# A nanobody against a bacterial cytochrome c biogenesis protein

Target, cytochrome c biogenesis protein: MDFKFFKVEIFIPEEYVERLRESLNNIGALTIGGNYDNCMAVSKVTGYWRPLKGANPFNGEEGKLSKAEECKVEFSCKNEILKEVVAVIKRVHPYEVPVINVVPNFIE

Starting nanobody, numbered sequentially rather than by an antibody scheme: QVQLVESGGGLVQAGGSLTLSCVASGRITSNYAMGWFRQAPGKEREFVAAILLSDGSTNYADSVKGRFTISRDDAKNTVYLQMNSLKPEETAVYYCAAGPASPWGIMKEKDFYWGQGTQVTVSS

Predicted structure:
């Protein structure tokens, strides 16, 4: 089954959100219906994690539940540009292996 | 934008103590960790200690546990490293660092905010 549109979901520190918006908009990824660009949603979220054995020691205390605020960014993009969208996200994102969720949109 | 300035380095005899300070200028959000790394001549930089700003959780390299203590003073935007029972092999440049703590990934170490470093020399 081929999908025309995908929901892209990213978690990113707040100070990188505006650069991400600009970079994605520059490749046309944030245009809806041809009449609106810069279209994305930003939510503040609380992330929870508990470092296990072998975790990066800068990222919290092993065995202790940690939480911190971060932003979730969501937008829709066309299949044709998806590879370029993922490349832009990886270039802008400060993390070595950022979490990027790509979910096909059944309707549309 | 954040700038980090370390202080408190110097010469100390083995078994002695030093306190390092790291003052942050600019805004640091509560989702950050602050911490210390050290680099001896000819060696790679290694983790020493970190503290999460969100909840005060601390973590230490195994080699310093029980001897070093990291703490913070939020009113002064300052993180401290109390170093007790110092050993000659702990001679190094100590760097303050800051970066986000997250379940969704690890910031590239090169992209942390880094101080310029403070020299610690432990004589035998």
């Amino acid at each position: 089954m081929d999908f025309k549109f995908f929901k892209v979901e990213i978690f990113i520190p707040e100070e990188y959100v505006e650069r991400l918006r600009e970079s994605l908009n520059n490749i046309g990824a944030l245009t809806i219906g041809g009449n609106y660009d810069n279209c994305m949603a930003v939510s503040k979220v609380t992330g929870y994690w508990r470092p296990l054995k072998g975790a990066n020691p800068f990222n919290g205390e092993e065995g202790k539940l940690s939480k911190a605020e971060e932003c979730k960014v969501e937008f829709s993009c066309k299949n044709e540009i998806l590879k370029e969208v993922v490349a832009v996200i990886k270039r802008v994102h400060p993390y070595e292996v950022p979490v990027i969720n790509v979910v096909p949109n059944f309707i549309e | 934008q954040v700038q980090l300035v370390e202080s408190g380095g110097g010469l100390v005899q083995a078994g002695g103590s030093l306190t390092l300070s790291c003052v942050a200028s600019g805004r640091i959000t509560s989702n950050y960790a602050m911490g210390w790394f050290r680099q001896a001549p000819g060696k790679e930089r290694e983790f020493v200690a970190a503290i999460l700003l969100s909840d005060g959780s601390t973590n230490y390299a195994d080699s310093v546990k029980g001897r070093f203590t990291i703490s913070r003073d939020d009113a002064k935007n300052t993180v401290y490293l109390q170093m007790n029972s110092l050993k000659p092999e702990e001679t190094a440049v100590y760097y303050c660092a800051a970066g986000p703590a997250s379940p969704w990934g690890i910031m590239k170490e090169k992209d942390f905010y880094w101080g310029q470093g403070t020299q610690v020399t432990v004589s035998s």

All structures and effects described here are predictions from a model, and none has been tested in the laboratory.

## The CDR2 and CDR3 loops

Step 1 evaluates p.Leu52Phe + p.Thr58Ile, which is predicted to neither help nor hurt binding. In CDR2, Phe52 packs against target Trp49, which leucine only grazes, while position 58 stays at the fringe of target Glu61. The added contact brings no net benefit, and the starting design remains the parent sequence.

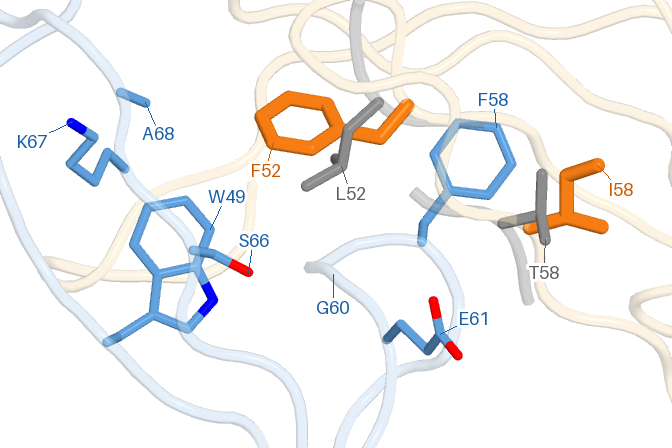
Close-up of p.Leu52Phe + p.Thr58Ile, with old side chains gray, new ones orange and target residues, including Trp49 and Glu61, blue. These views use one predicted model apiece and draw its polar contacts as dashes; a bond that most other predictions lack is treated as absent in the text.

In step 2, under p.Gly105Ile + p.Ile106Arg, predicted binding is impaired. In the parent's CDR3, Gly105 lies near target Tyr95 and Val97, and Ile106 rests on target Asn56. The variant has no reliable pose, so crowding at 105 and the new charge at 106 both remain possible causes.

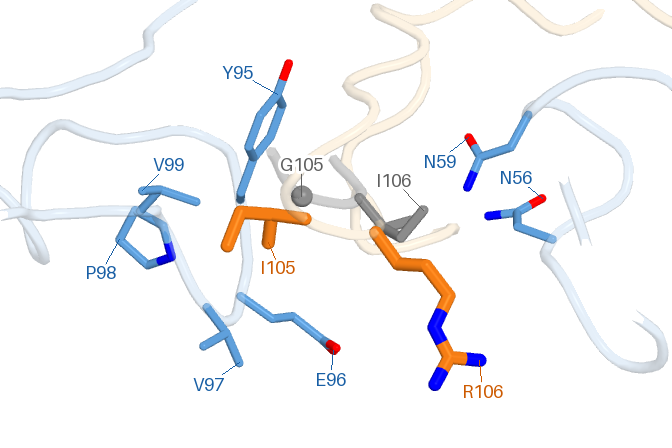
Close-up of p.Gly105Ile + p.Ile106Arg with target Asn56, Tyr95 and Val97.

Carrying p.Ala101Val, the binder of step 3 is expected to bind like the parent sequence. The larger CDR3 side chain keeps target Trp49 and reaches target Asn59. Binder Met107 meanwhile loses its packing on target Tyr16 and Pro94, which may cancel the gain. The edit is set aside.

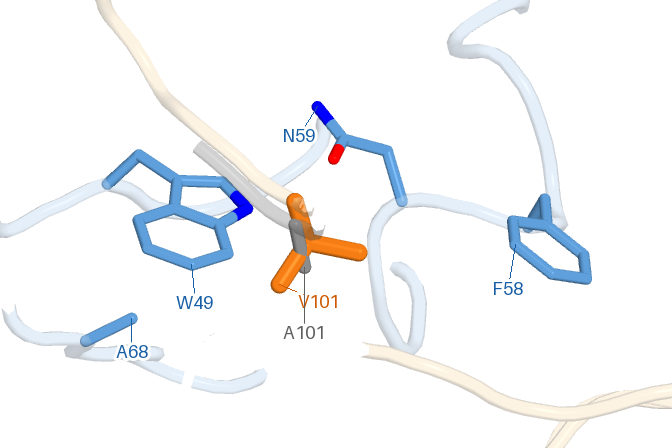
Close-up of p.Ala101Val with target Trp49, Phe58 and Asn59.

In step 4, p.Asn31Ser + p.Gly105Met is modelled as unfavorable for binding, and no dependable pose emerges. Serine may be too short to keep the hydrogen bond from CDR1 Asn31 to the backbone of target Glu69. Methionine, for its part, adds bulk where glycine has no side chain.

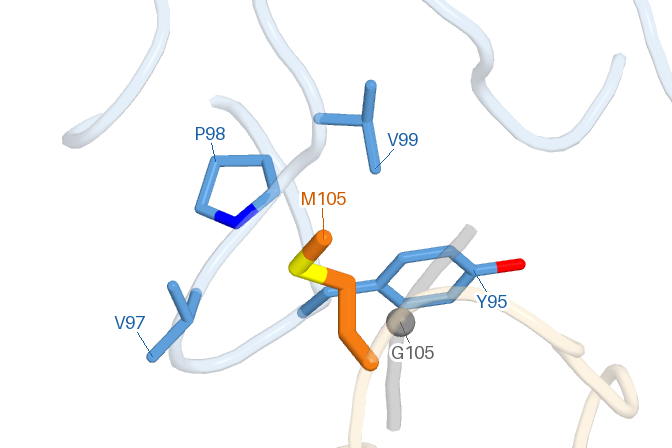
Close-up of p.Gly105Met with target Tyr95, Val97 and Val99.

Step 5, p.Ile106Thr, is likely neutral for predicted binding relative to the parent sequence. Threonine gives up the packing on target Asn56 but keeps the backbone hydrogen bond to target Glu96, suggesting that a large hydrophobic side chain is dispensable here. The parent is unchanged.

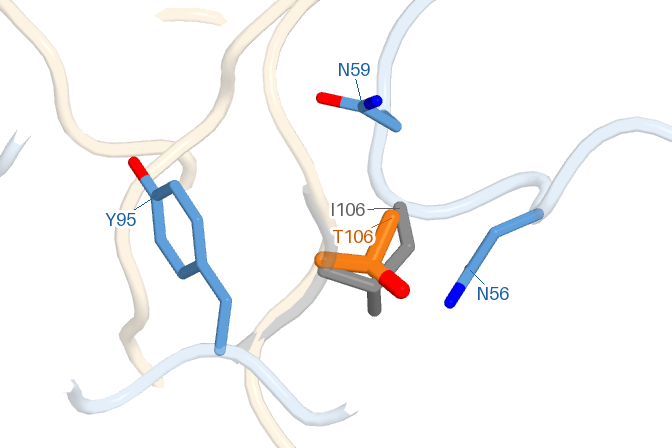
Close-up of p.Ile106Thr with target Asn56, Asn59 and Tyr95.

The p.Ala101Val + p.Ile106Thr variant of step 6 probably binds better, according to the model, and becomes the parent sequence. Val101 now packs against target Trp49, Phe58 and Asn59, while Thr106 keeps the backbone bond. Binder Arg27 gains a salt bridge to target Glu14, and binder Glu109 and Tyr113 gain hydrogen bonds to target Asn56 and Glu15, though some other contacts lapse. Each edit is neutral alone, so the benefit seems to come from how the binder settles with both present.

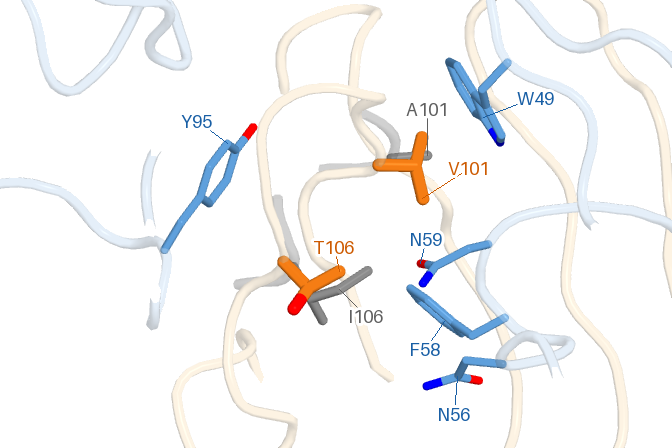
Close-up of p.Ala101Val + p.Ile106Thr with target Trp49, Asn56, Phe58 and Asn59.

Step 7 evaluates p.Ser54Asn, which is computed to hurt binding. This CDR2 residue still hydrogen-bonds to the backbone of target Lys67 but stops packing on target Ala68. The binder's Arg27 salt bridge and Glu109 hydrogen bond also vanish, so the longer side chain may be nudging the whole binder aside.

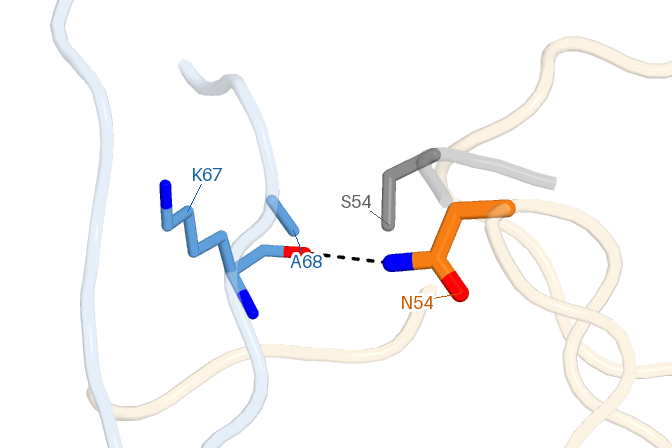
Close-up of p.Ser54Asn with target Lys67 and Ala68.

## The CDR3 tip and the surface around target Phe58

In step 8, under p.Ser102Val + p.Trp104Leu, predicted binding is severely impaired, and the pose becomes uncertain. In the parent, Ser102 hydrogen-bonds to target Glu70, and Trp104 lies against target Phe11, Val45, Gly47, Glu70 and Val99. Valine has no hydroxyl and leucine covers far less surface than an indole, so either could be responsible.

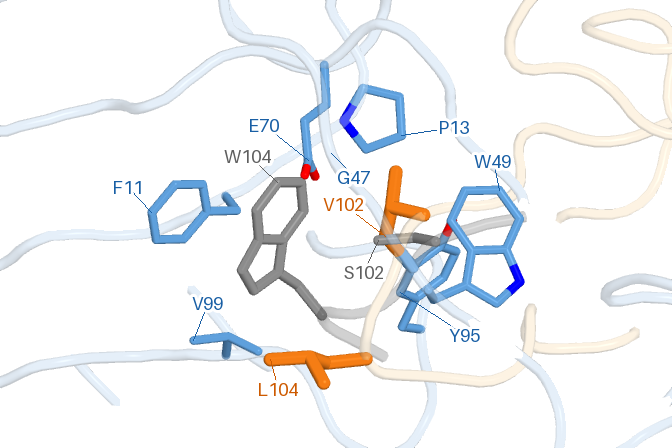
Close-up of p.Ser102Val + p.Trp104Leu with target Phe11, Glu70, Tyr95 and Val99.

Carrying p.Gly35Leu, the binder of step 9 is expected to bind much worse than the parent sequence. The CDR1 leucine packs on target Phe58, but binder Ala33 and Ala50 lose their hold on that ring. Glycine apparently leaves room that the ring needs, and filling it displaces existing contacts.

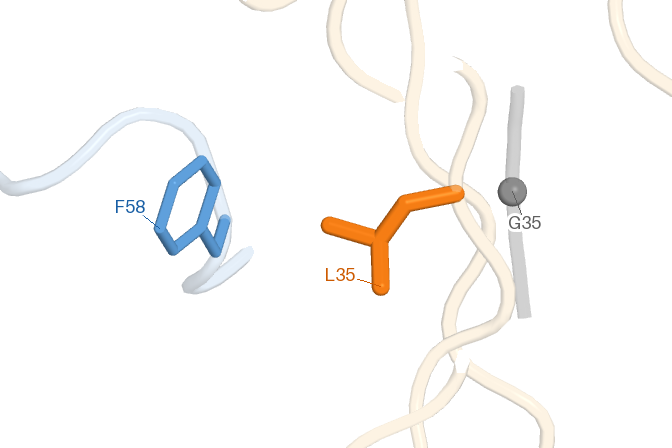
Close-up of p.Gly35Leu with target Phe58.

In step 10, p.Ala33Arg + p.Thr106Ile is modelled as strongly unfavorable. Arg33 in CDR1 packs on target Phe58 and Asn59 and hydrogen-bonds to the Phe58 backbone, but binder Val101 loses that ring. A long, charged residue may suit this hydrophobic site poorly. Restoring Ile106 keeps its backbone bond yet breaks up the pair from step 6, so the blame cannot be assigned.

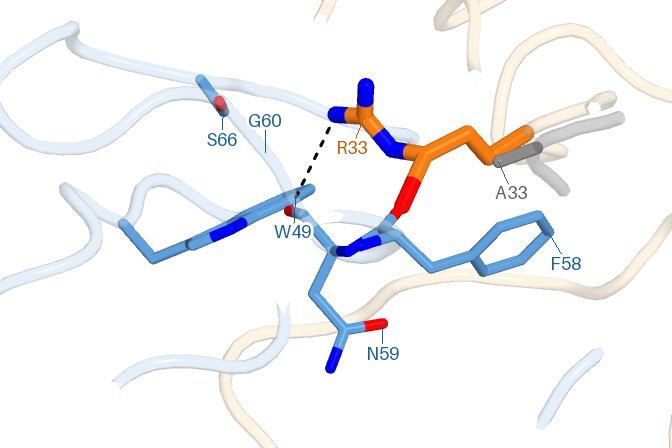
Close-up of p.Ala33Arg with target Trp49, Phe58 and Asn59.

## Contacts near target Trp49 and Glu69

Step 11, p.Leu52Gln + p.Val101Ala, is likely detrimental to predicted binding. Gln52 trades packing on target Trp49 for contact with target Gly60 and a hydrogen bond to the backbone of target Phe58. Ala101 reaches only target Trp49. The new polar contact may not repay the hydrophobic packing lost at both positions.

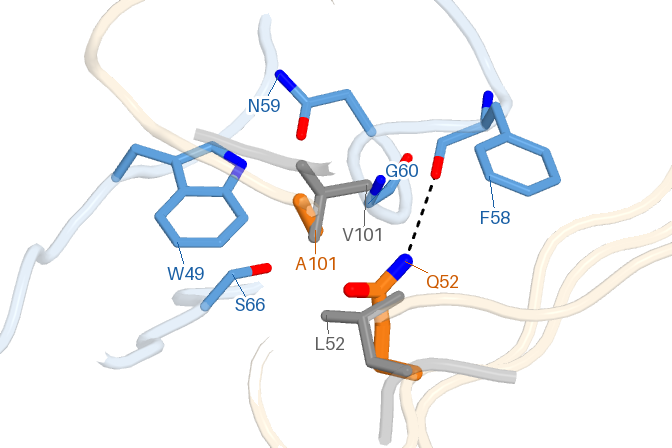
Close-up of p.Leu52Gln + p.Val101Ala with target Trp49, Phe58, Asn59 and Gly60.

The p.Leu52Ile variant of step 12 probably binds better, according to the model, and becomes the parent sequence. Its local contacts do not explain this, since isoleucine only brushes target Trp49, where leucine packs. The gain may be indirect: binder Asn31 now makes a backbone hydrogen bond with target Glu69, packs on target Glu70 and hydrogen-bonds to target Tyr95.

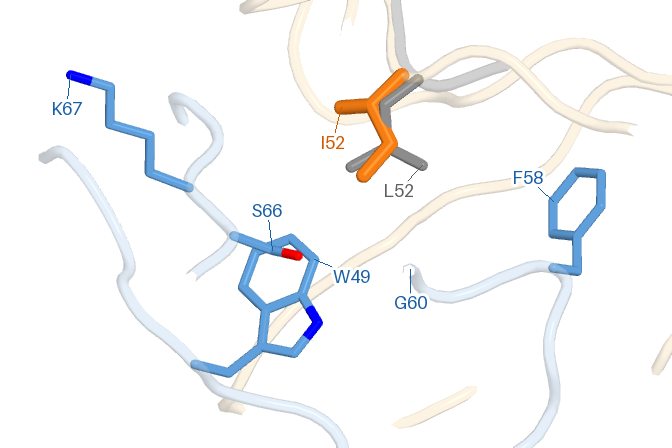
Close-up of p.Leu52Ile with target Trp49, Gly60, Ser66 and Lys67.

Step 13 evaluates p.Asn31Val + p.Lys108Arg, which is computed to hurt binding greatly. Val31 keeps none of the asparagine's contacts. In CDR3, Arg108 hydrogen-bonds to the backbone at target His93 and Pro94 but lacks the lysine's salt bridge to target Glu96. Both positions give up polar interactions, and either loss could matter.

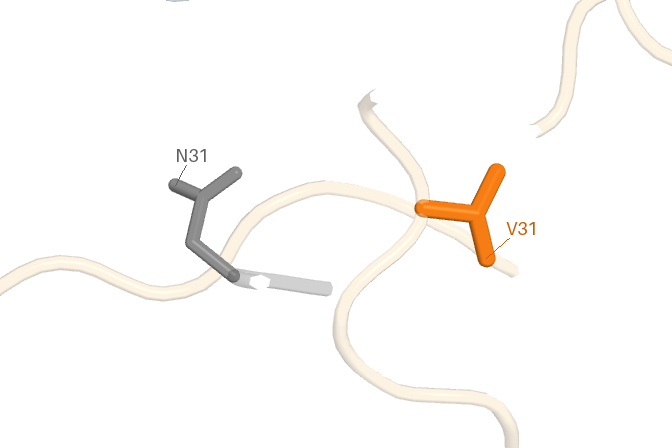
Close-up of p.Asn31Val, with the old binder laid onto the new pose and no target residue near enough to draw.

## CDR3 and the aromatic contacts

In step 14, under p.Met107Asp, predicted binding is severely impaired, with no trustworthy pose. CDR3 Met107 packs on target Pro94 in the parent. Aspartate is shorter and charged, and shielding it from water against a nonpolar surface would plausibly be costly.

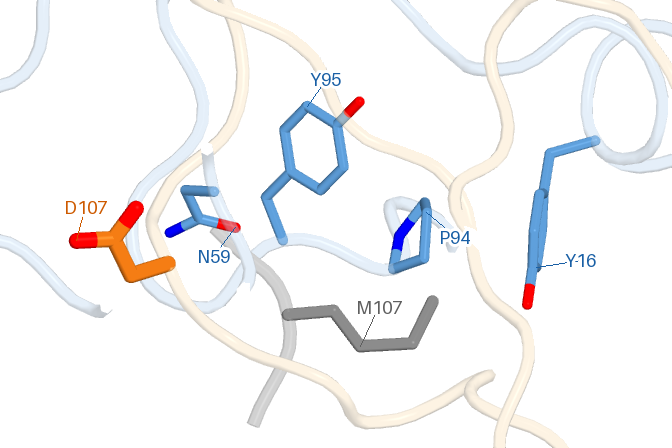
Close-up of p.Met107Asp, laid onto the earlier design's pose, with target Tyr16, Pro94 and Tyr95.

Carrying p.Trp104Leu + p.Met107Leu, the binder of step 15 is expected to bind far worse than the parent sequence, and cannot be placed with confidence. Both residues stay hydrophobic, so greasiness alone seems insufficient. The broad ring against target Phe11 and Val99, the flexible chain against target Pro94, or both may be needed.

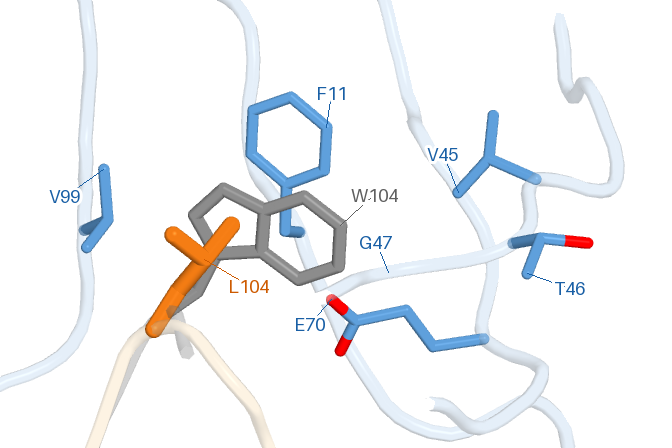
Close-up of p.Trp104Leu with target Phe11, Val45, Gly47 and Val99.

In step 16, p.Tyr32Asp + p.Gly105Ser is modelled as strongly unfavorable, again without a reliable pose. CDR1 Tyr32 hydrogen-bonds to target Glu15 in the parent, and aspartate would bring a like charge toward that glutamate. Serine at 105 may also disturb the loop, but its effect is not isolated.

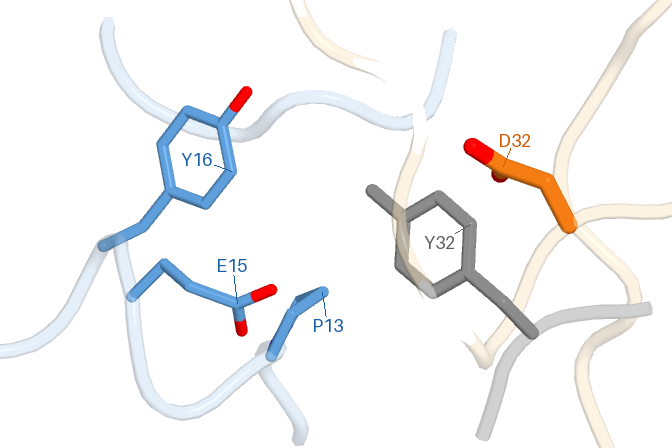
Close-up of p.Tyr32Asp with target Pro13, Glu15 and Tyr16.

Step 17, p.Phe112Ile, is likely very detrimental to predicted binding. CDR3 Phe112 packs on target Phe58, whereas isoleucine makes no lasting target contact. Binder Ala97 picks up the ring, but binder Asn31 loses the contacts gained in step 12. The aromatic pairing appears to help hold the binder in position.

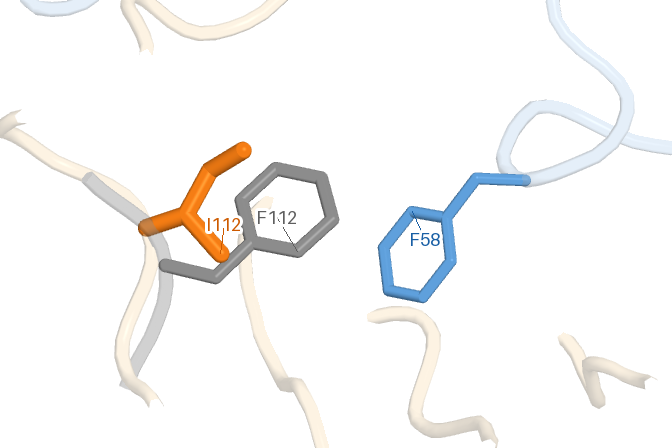
Close-up of p.Phe112Ile with target Phe58.

The p.Trp104Gln + p.Gly105Trp variant of step 18 probably binds much worse, according to the model, and its pose is unresolved. Glutamine offers little to the largely nonpolar patch around target Phe11 and Val99. Tryptophan placed one position along, near target Tyr95 and Val97, does not compensate and may add crowding.

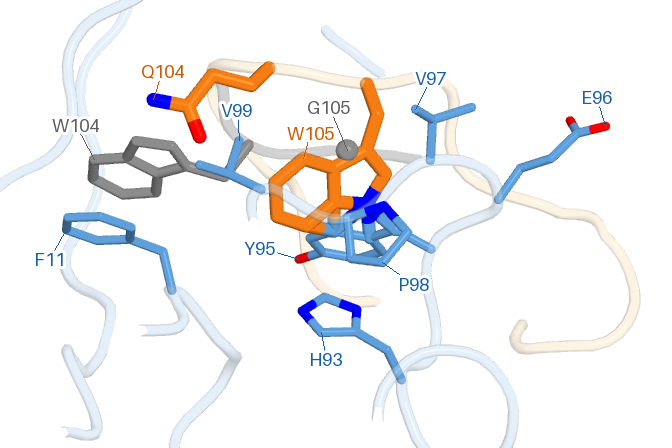
Close-up of p.Trp104Gln + p.Gly105Trp with target Phe11, Tyr95, Val97 and Val99.

Step 19 evaluates p.Trp104Tyr, which is computed to hurt binding greatly. Tyrosine keeps the packing on target Phe11 and Val99 and the backbone bond to Val99, but loses target Val45, Gly47 and Glu70. This single edit suggests that the site needs the full breadth of tryptophan's fused rings.

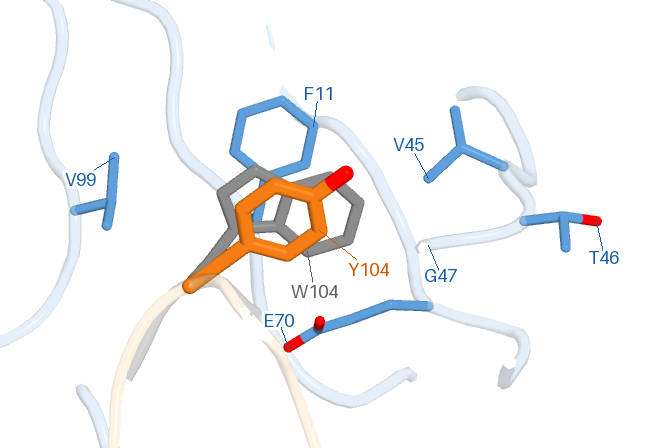
Close-up of p.Trp104Tyr with target Phe11, Val45, Gly47, Glu70 and Val99.

## What the target asks of a binder

The best design is that of step 12, carrying p.Leu52Ile + p.Ala101Val + p.Ile106Thr. It is predicted to bind far better than the starting nanobody, with moderate confidence in the modelled interface.

Final sequence: QVQLVESGGGLVQAGGSLTLSCVASGRITSNYAMGWFRQAPGKEREFVAAIILSDGSTNYADSVKGRFTISRDDAKNTVYLQMNSLKPEETAVYYCAAGPVSPWGTMKEKDFYWGQGTQVTVSS

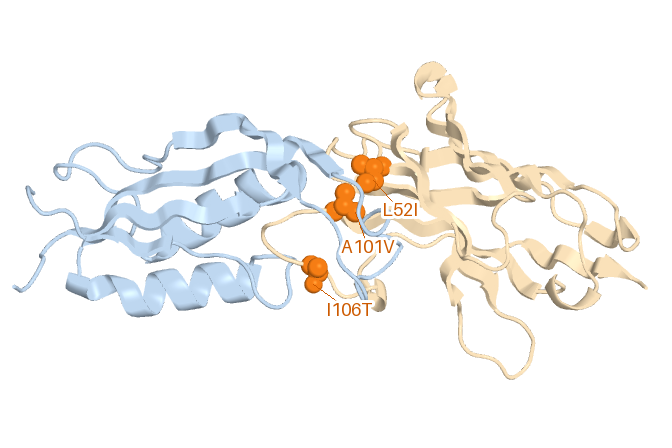
The final complex, with the target pale blue, the binder pale orange and side chains that differ from the start as orange spheres.

The predictions favor two aromatic anchors. Binder Trp104 covers the target patch from Phe11 and Val45 to Val99, while target Phe58 sits among binder Ala33, Phe37, Phe47, Ala50, Val101 and Phe112, with Gly35 leaving it room. Nearby, they favor binder Met107 against target Pro94, a small serine at 54, isoleucine at 52, and Val101 together with Thr106.

The favored designs also keep polar links from binder Asn31 to target Glu69 and Tyr95, and from binder Tyr32, Ser102 and Lys108 to target Glu15, Glu70 and Glu96, respectively. These binder residues are only ever edited alongside others, so their individual worth is uncertain. The same holds for binder Gly105, although every variant replacing it fares worse.

The predictions argue against smaller side chains at binder positions 104 and 112, bulk at 35 and a negative charge at 107. A new contact counts for little when it displaces those already holding the target.